User: What chemical problem does this site on the bacterial large ribosomal subunit protein uL29 pose for a nanobody?

Reply: Its helices mix aromatic and aliphatic side chains with arginine and lysine, so a binder has to cover greasy surface while accommodating positive charge. Every structure and binding effect here is computed, not measured.

User: The target sequence is: MKNYELREMDIAELKLQLQELNRTMFNLRYQKITNRLENNLRIRDVRREIARVNTIITEKTKSVERKA

The starting nanobody, numbered sequentially rather than by an antibody scheme, is: QVQLQESGGGLVQAGGSLRLSCAASGRTSGLVVMAWFRQTPGKEREFVAAIDLDFGYTLYADSVKGRLTISRGNAKNTVSLQMNVLKPDDTAVYYCAADSEDSDRPIGYWGQGTQVTVSS

Modelled complex:
């Protein structure tokens, strides 16, 4: 998902997105244990996406706290 | 290196219950997934259940849904497998497996296994 699409989501929507990404990571890790993961770059890509979503959540949280 | 040690196996009559445990030692701080597999002689290792150590997501093989429950122990580096309504077909060596977030290994870590025998 592109950064502008993530930044349009509110914090609650981003947390749901994070849950889905964490579930995806779990499934990839399971595939790795069984030697069925053909592309280890998928784990890296999902890890990077999780980091992006967390960064945007943090930015939005700080913006809300400053305005309050 | 991570070492995995299973325990709790044994002989049980059909319809009975057992609780297996797996403890990880060594460099365990990066562990993210732990799982149970089982194997009978002459057959391939079969997936049983997996759990995410951080978030608690679970996955079960269809053959064990509703009878077996994987859970995290109080310590992050332990998991258990509660096995209820056991059947003779559940007889196997049960292996604990794990994966670490900072491992470049293509295959996870594996324990030595514990025997579960379900008698008629």
């Amino acid at each position: 998902m592109k950064n502008y699409e993530l930044r349009e989501m509110d914090i609650a929507e981003l947390k749901l997105q994070l849950q889905e990404l964490n579930r995806t990571m779990f499934n990839l890790r399971y595939q790795k244990i069984t030697n069925r993961l053909e592309n280890n770059l998928r784990i890296r890509d999902v890890r990077r996406e999780i980091a992006r979503v967390n960064t945007i959540i943090t930015e939005k949280t700080k913006s809300v706290e400053r305005k309050a | 290196q991570v070492q995995l040690q299973e325990s709790g196996g044994g002989l049980v009559q059909a319809g009975g219950s057992l609780r297996l445990s797996c403890a990880a030692s060594g460099r365990t701080s990066g562990l993210v997934v732990m799982a149970w597999f089982r194997q009978t002689p002459g057959k391939e290792r079969e997936f049983v259940a997996a759990i995410d150590l951080d978030f608690g997501y679970t996955l079960y093989a269809d053959s064990v849904k509703g009878r077996l429950t994987i859970s995290r122990g109080n310590a992050k580096n332990t998991v258990s497998l509660q096995m209820n309504v056991l059947k003779p077909d559940d007889t196997a060596v049960y292996y604990c497996a794990a994966d670490s977030e900072d491992s470049d290994r293509p295959i996870g870590y594996w324990g030595q296994g514990t025997q579960v025998t379900v008698s008629s």

What happens with V33I in CDR1 and D99L in CDR3?

Reply: This variant ranks better and becomes the baseline. Binder I33 keeps target F26 and R29 and trades target I33 for Y30. L99 gives up the aspartate's salt bridges to target R29 and K32 but still lies against those residues. Nonpolar contact may suit this patch, though neither mutation can be credited alone.

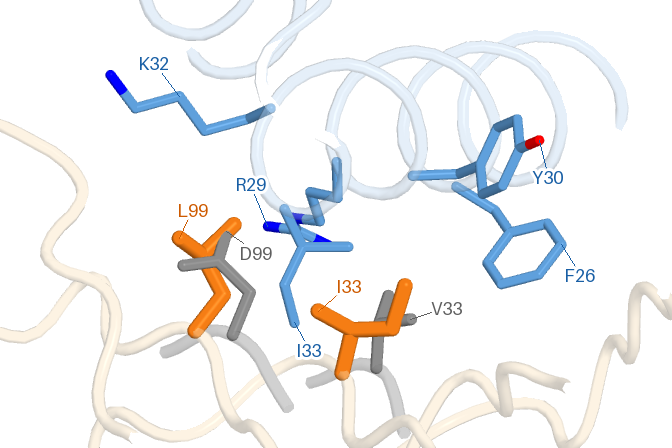
V33I and D99L near target F26, R29, Y30, K32 and I33, with old side chains gray, new ones orange and target residues blue. Dashes in these pictures mark polar contacts in a single prediction; the text goes by what most predictions agree on, which may be fewer bonds.

User: And F55T in CDR2?

Reply: It ranks far worse. F55 rests against target N22, and with threonine no reliable pose emerges. A short side chain probably cannot replace the ring's broad face.

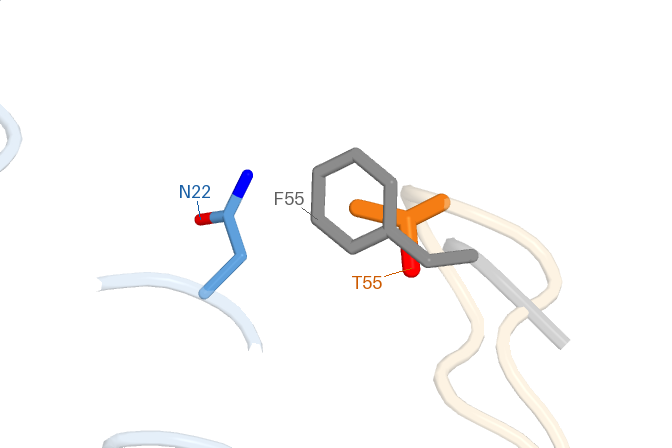
F55T beside target N22.

User: What about L99V?

Reply: Predicted binding is weaker. Leucine reaches target R29 and K32, whereas valine only grazes target I33, and binder I33 loses target Y30. Length seems to matter here as well as hydrophobicity.

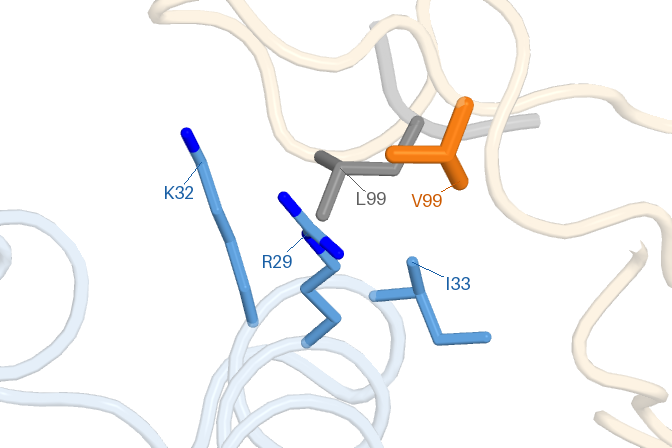
L99V with target R29, K32 and I33.

User: How does T58I in CDR2 fare?

Reply: Far worse than the baseline. T58 only brushes target F26, and isoleucine makes no lasting contact. Binder D52 and D54 gain salt bridges to target R29 while binder I33 loses target Y30, suggesting an unhelpful shift in the fit.

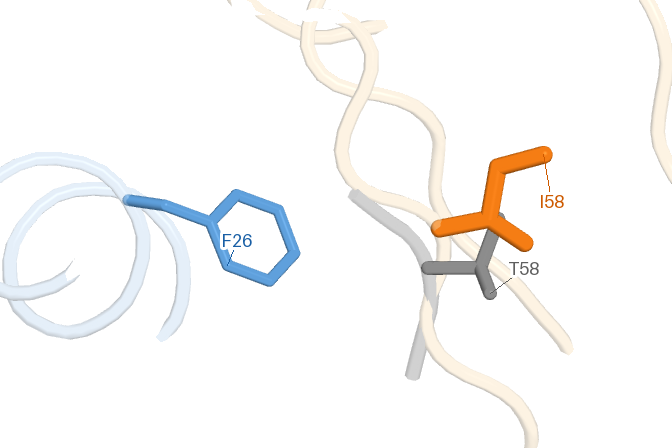
T58I near target F26.

User: Suppose V32I in CDR1 is paired with E101S in CDR3.

Reply: The pair ranks far worse, with no dependable pose. V32 touches target R29, and E101 forms salt bridges with target R29 and R47. Losing that charge pairing is a plausible cause, but the larger residue at 32 could also contribute.

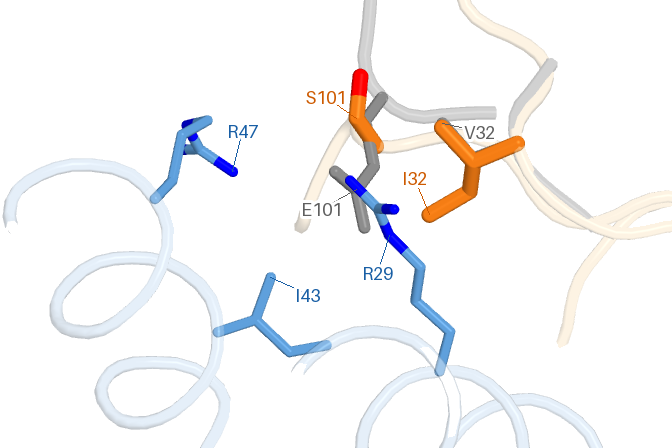
E101S and V32I laid onto the earlier design's pose, with target R29, I43 and R47.

User: What does I51L do in CDR2?

Reply: It is predicted to bind more weakly. The isoleucine's faint contact with target F26 disappears. As with T58I, binder D52 and D54 pair with target R29 and binder I33 loses target Y30; framework F47 also loses target T34. The effect is probably indirect, through loop shape.

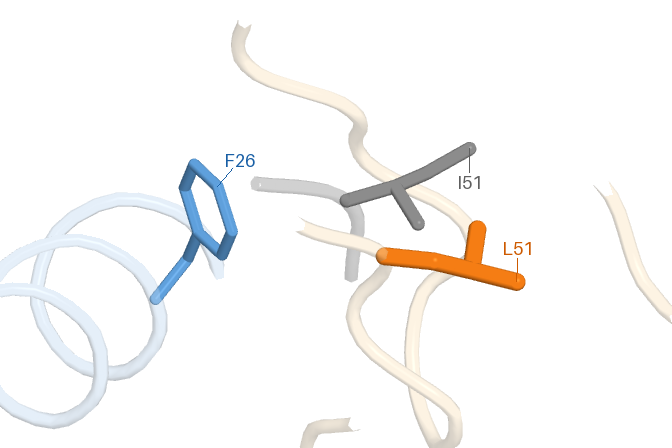
I51L near target F26.

User: How about A50G in CDR2 with L99T?

Reply: That variant ranks far worse, and its placement is uncertain. A50 hardly meets target F26, while L99 lies along target R29 and K32. Threonine may be too short, as valine seems to be, and glycine may loosen the backbone; the effects cannot be separated.

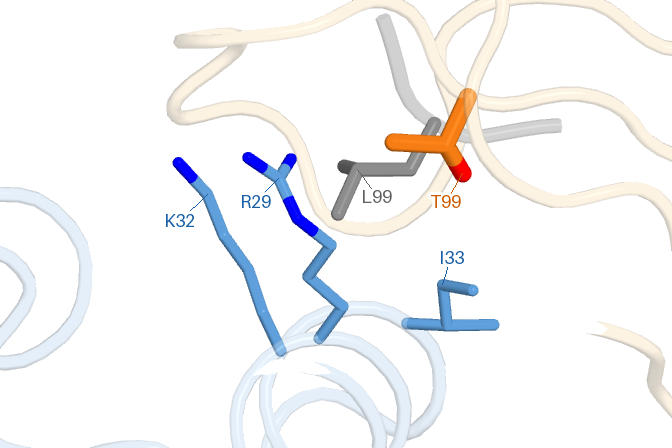
L99T with target R29, K32 and I33.

User: And I33D on the binder?

Reply: Predicted binding is much weaker. Aspartate keeps target F26 and Y30, adding a salt bridge to R29 and a hydrogen bond to Y30, but binder L99 loses target K32. Burying a charge between aromatic rings probably costs more than the new bonds repay.

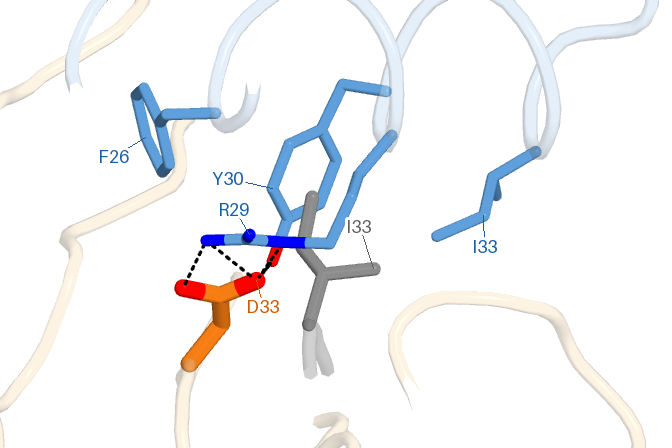
Binder I33D among target F26, R29, Y30 and I33.

User: What comes of Y57L and T58V, both in CDR2?

Reply: Together they rank far worse. Y57 spans target N22, R23 and F26, with T58 at the fringe of F26, and the variant has no trustworthy pose. The lost ring is a likely suspect, although position 58 is sensitive on its own.

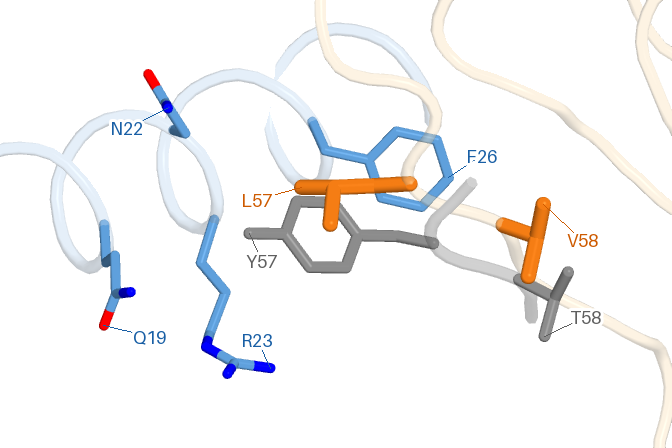
Y57L and T58V with target Q19, N22, R23 and F26.

User: What about T58M with D104Y in CDR3?

Reply: This ranks far worse too, without a settled pose. Tyrosine removes the charge that pairs D104 with target R47, and methionine adds bulk where T58 skims target F26. Either could be responsible.

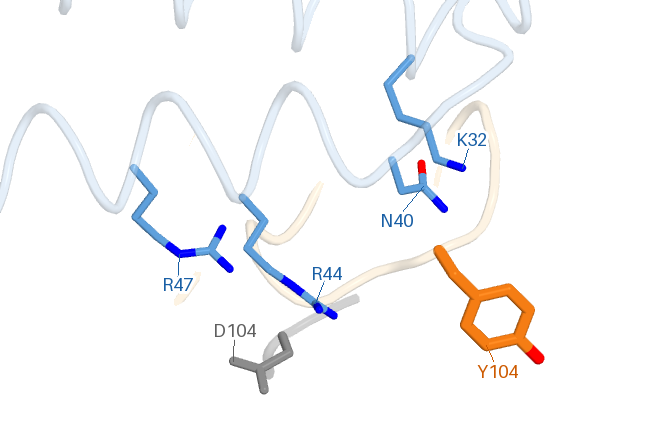
D104Y laid onto the earlier design's pose, with target K32, N40, R44 and R47.

User: And Y57M alone?

Reply: It is predicted to bind much more weakly. Methionine still touches target N22, R23 and F26, and the only loss is binder E101's packing against target R29. Those contacts hardly explain the drop; a flat, rigid ring may simply fit better than a flexible chain.

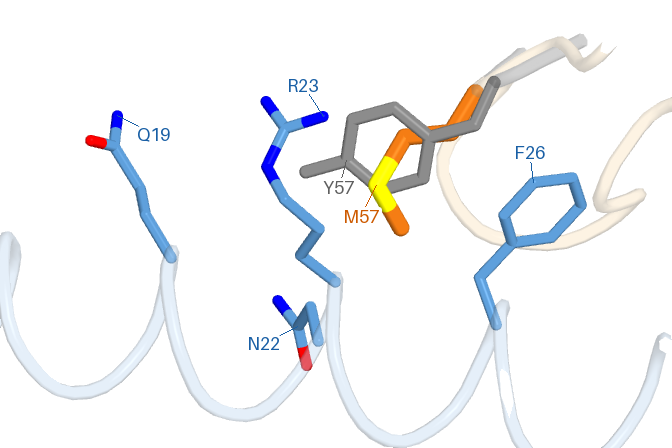
Y57M with target Q19, N22, R23 and F26.

User: How do L59K in CDR2 and P106F in CDR3 perform?

Reply: They rank better, and both enter the baseline. K59 lies against target F26 and Y30 as leucine does, and F106 keeps proline's partners, target K32, N40 and I43. Binder S103 gains a backbone hydrogen bond to target R47, while L99 loses target R29. Lysine may suit the aromatic rings and phenylalanine may cover more surface, but their shares are unresolved.

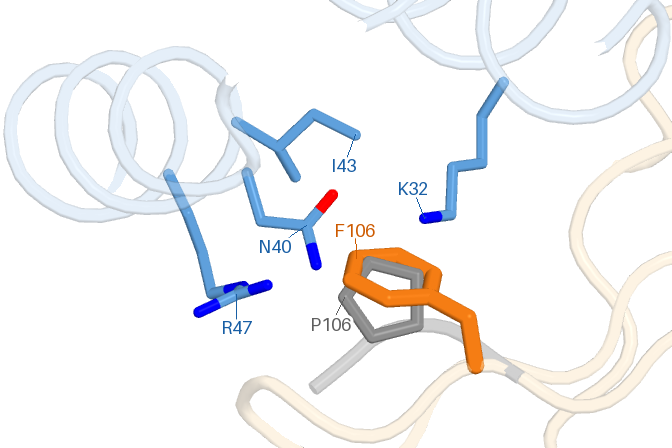
P106F with target K32, N40, I43 and R47.

User: What does V32H do?

Reply: Predicted binding is tighter, so H32 joins the baseline. Like valine, it touches target R29. Binder E101 gains packing against that arginine, while D104 loses its salt bridge to target R47. The imidazole may offer arginine a flatter partner, though the contacts leave the cause open.

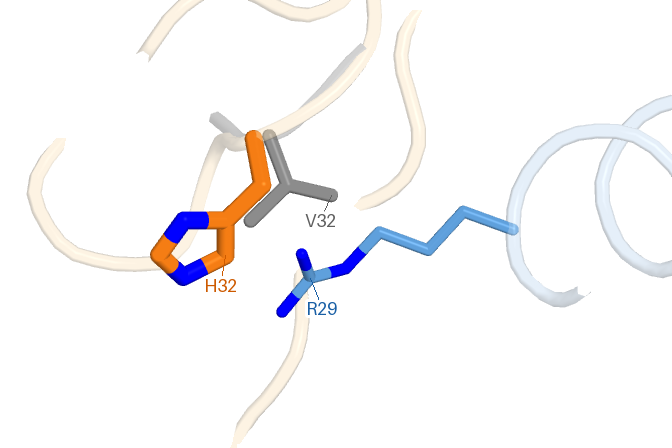
V32H beside target R29.

User: What if H32V and K59L restore those starting residues?

Reply: The variant ranks far worse. V32 still meets target R29, and L59 target F26 and Y30. Binder E101 loses its packing against R29, while D104 regains target R47. The drop exceeds what H32 alone gains, hinting that K59 contributes too.

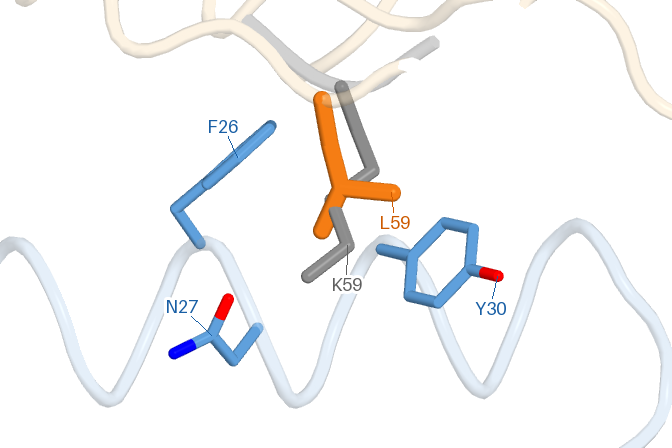
K59L with target F26, N27 and Y30.

User: And A50Y?

Reply: Binding is predicted to be much weaker. Alanine only skirts target F26 and Y30; tyrosine hydrogen-bonds to their backbone and presses against them, R29 and I33. Meanwhile binder I33 loses target F26 and Y30, and binder Y57 loses target N22. The large ring apparently crowds out existing contacts.

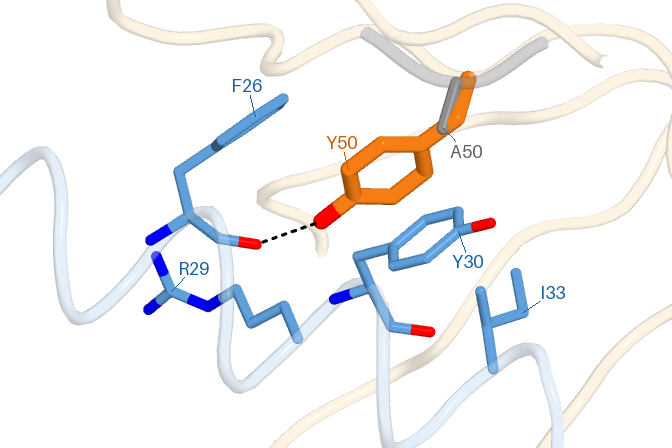
A50Y among target F26, R29, Y30 and I33.

User: What about F55Y with F106L?

Reply: The ranking is about the same, and the baseline stays. Y55 keeps target N22 and adds a hydrogen bond to it, while L106 retains target K32, N40 and I43. Both substitutions may be tolerated, or their effects may cancel.

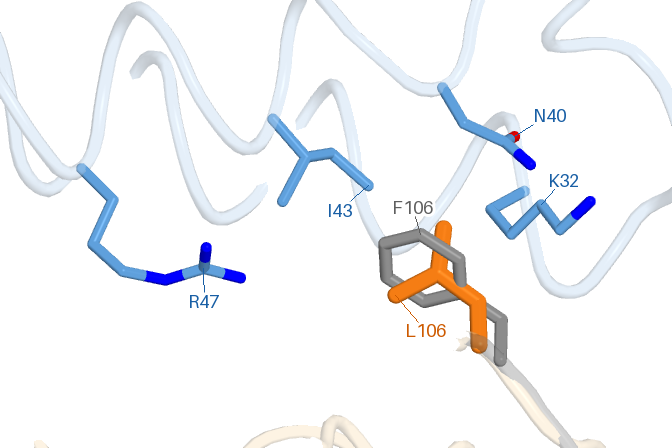
F106L with target K32, N40, I43 and R47.

User: How does D52I in CDR2 fare with K59L?

Reply: It ranks far worse, and no convincing pose is found. In the baseline, D52 touches target F26, and K59 touches F26 and Y30. Both mutations remove a charge, but since L59 permits a pose in other variants, suspicion falls partly on I52.

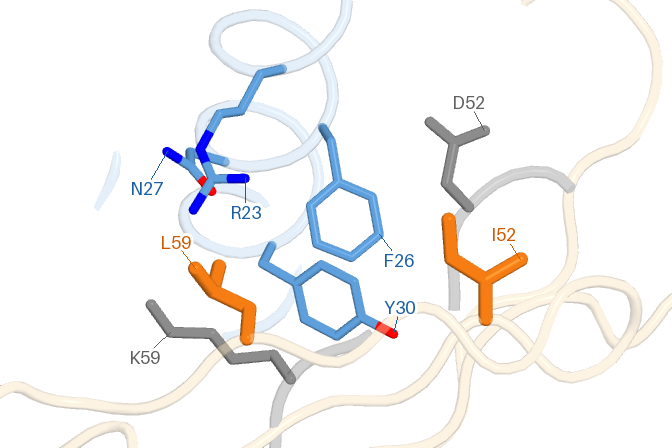
K59L and D52I with target R23, F26, N27 and Y30.

User: Which design is best overall?

Reply: The one carrying V32H, V33I, L59K, D99L and P106F, which ranks far better than the start and has a confidently predicted interface. Its sequence is: QVQLQESGGGLVQAGGSLRLSCAASGRTSGLHIMAWFRQTPGKEREFVAAIDLDFGYTKYADSVKGRLTISRGNAKNTVSLQMNVLKPDDTAVYYCAALSEDSDRFIGYWGQGTQVTVSS

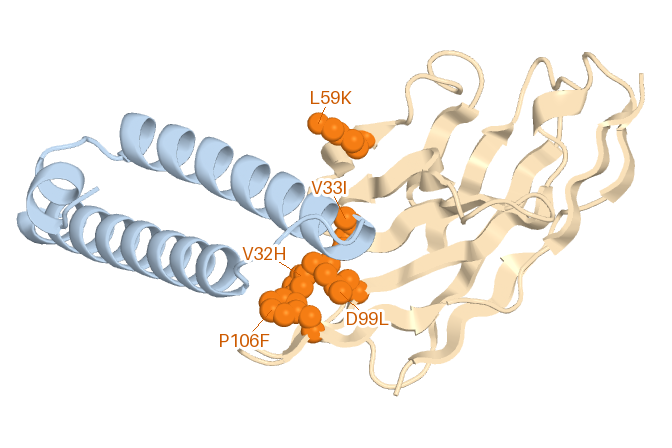
The final complex, with the target pale blue, the binder pale orange and side chains that differ from the start as orange spheres.

User: What does this target want from a binder?

Reply: The predictions favor close, largely nonpolar cover of target F26, R29, Y30, K32 and I33. On the binder, that means isoleucine at 33, leucine's reach at 99 and histidine at 32 against target R29, with framework F47 meeting target Y30 and T34. They favor aromatic rings at binder 55 and 57 around target N22 and R23. With less certainty, because these change only in pairs, they favor K59 and D52 beside target F26, an acid at 101 for target R29 and R47, and a sizeable hydrophobic residue at 106 against target K32, N40 and I43.

They disfavor an acid at binder 33, a short side chain at 99, a bulky ring at 50 and replacing I51 or T58, however little those touch the target. Extra salt bridges and hydrogen bonds are best avoided when they come at the expense of the fit around target F26 and Y30.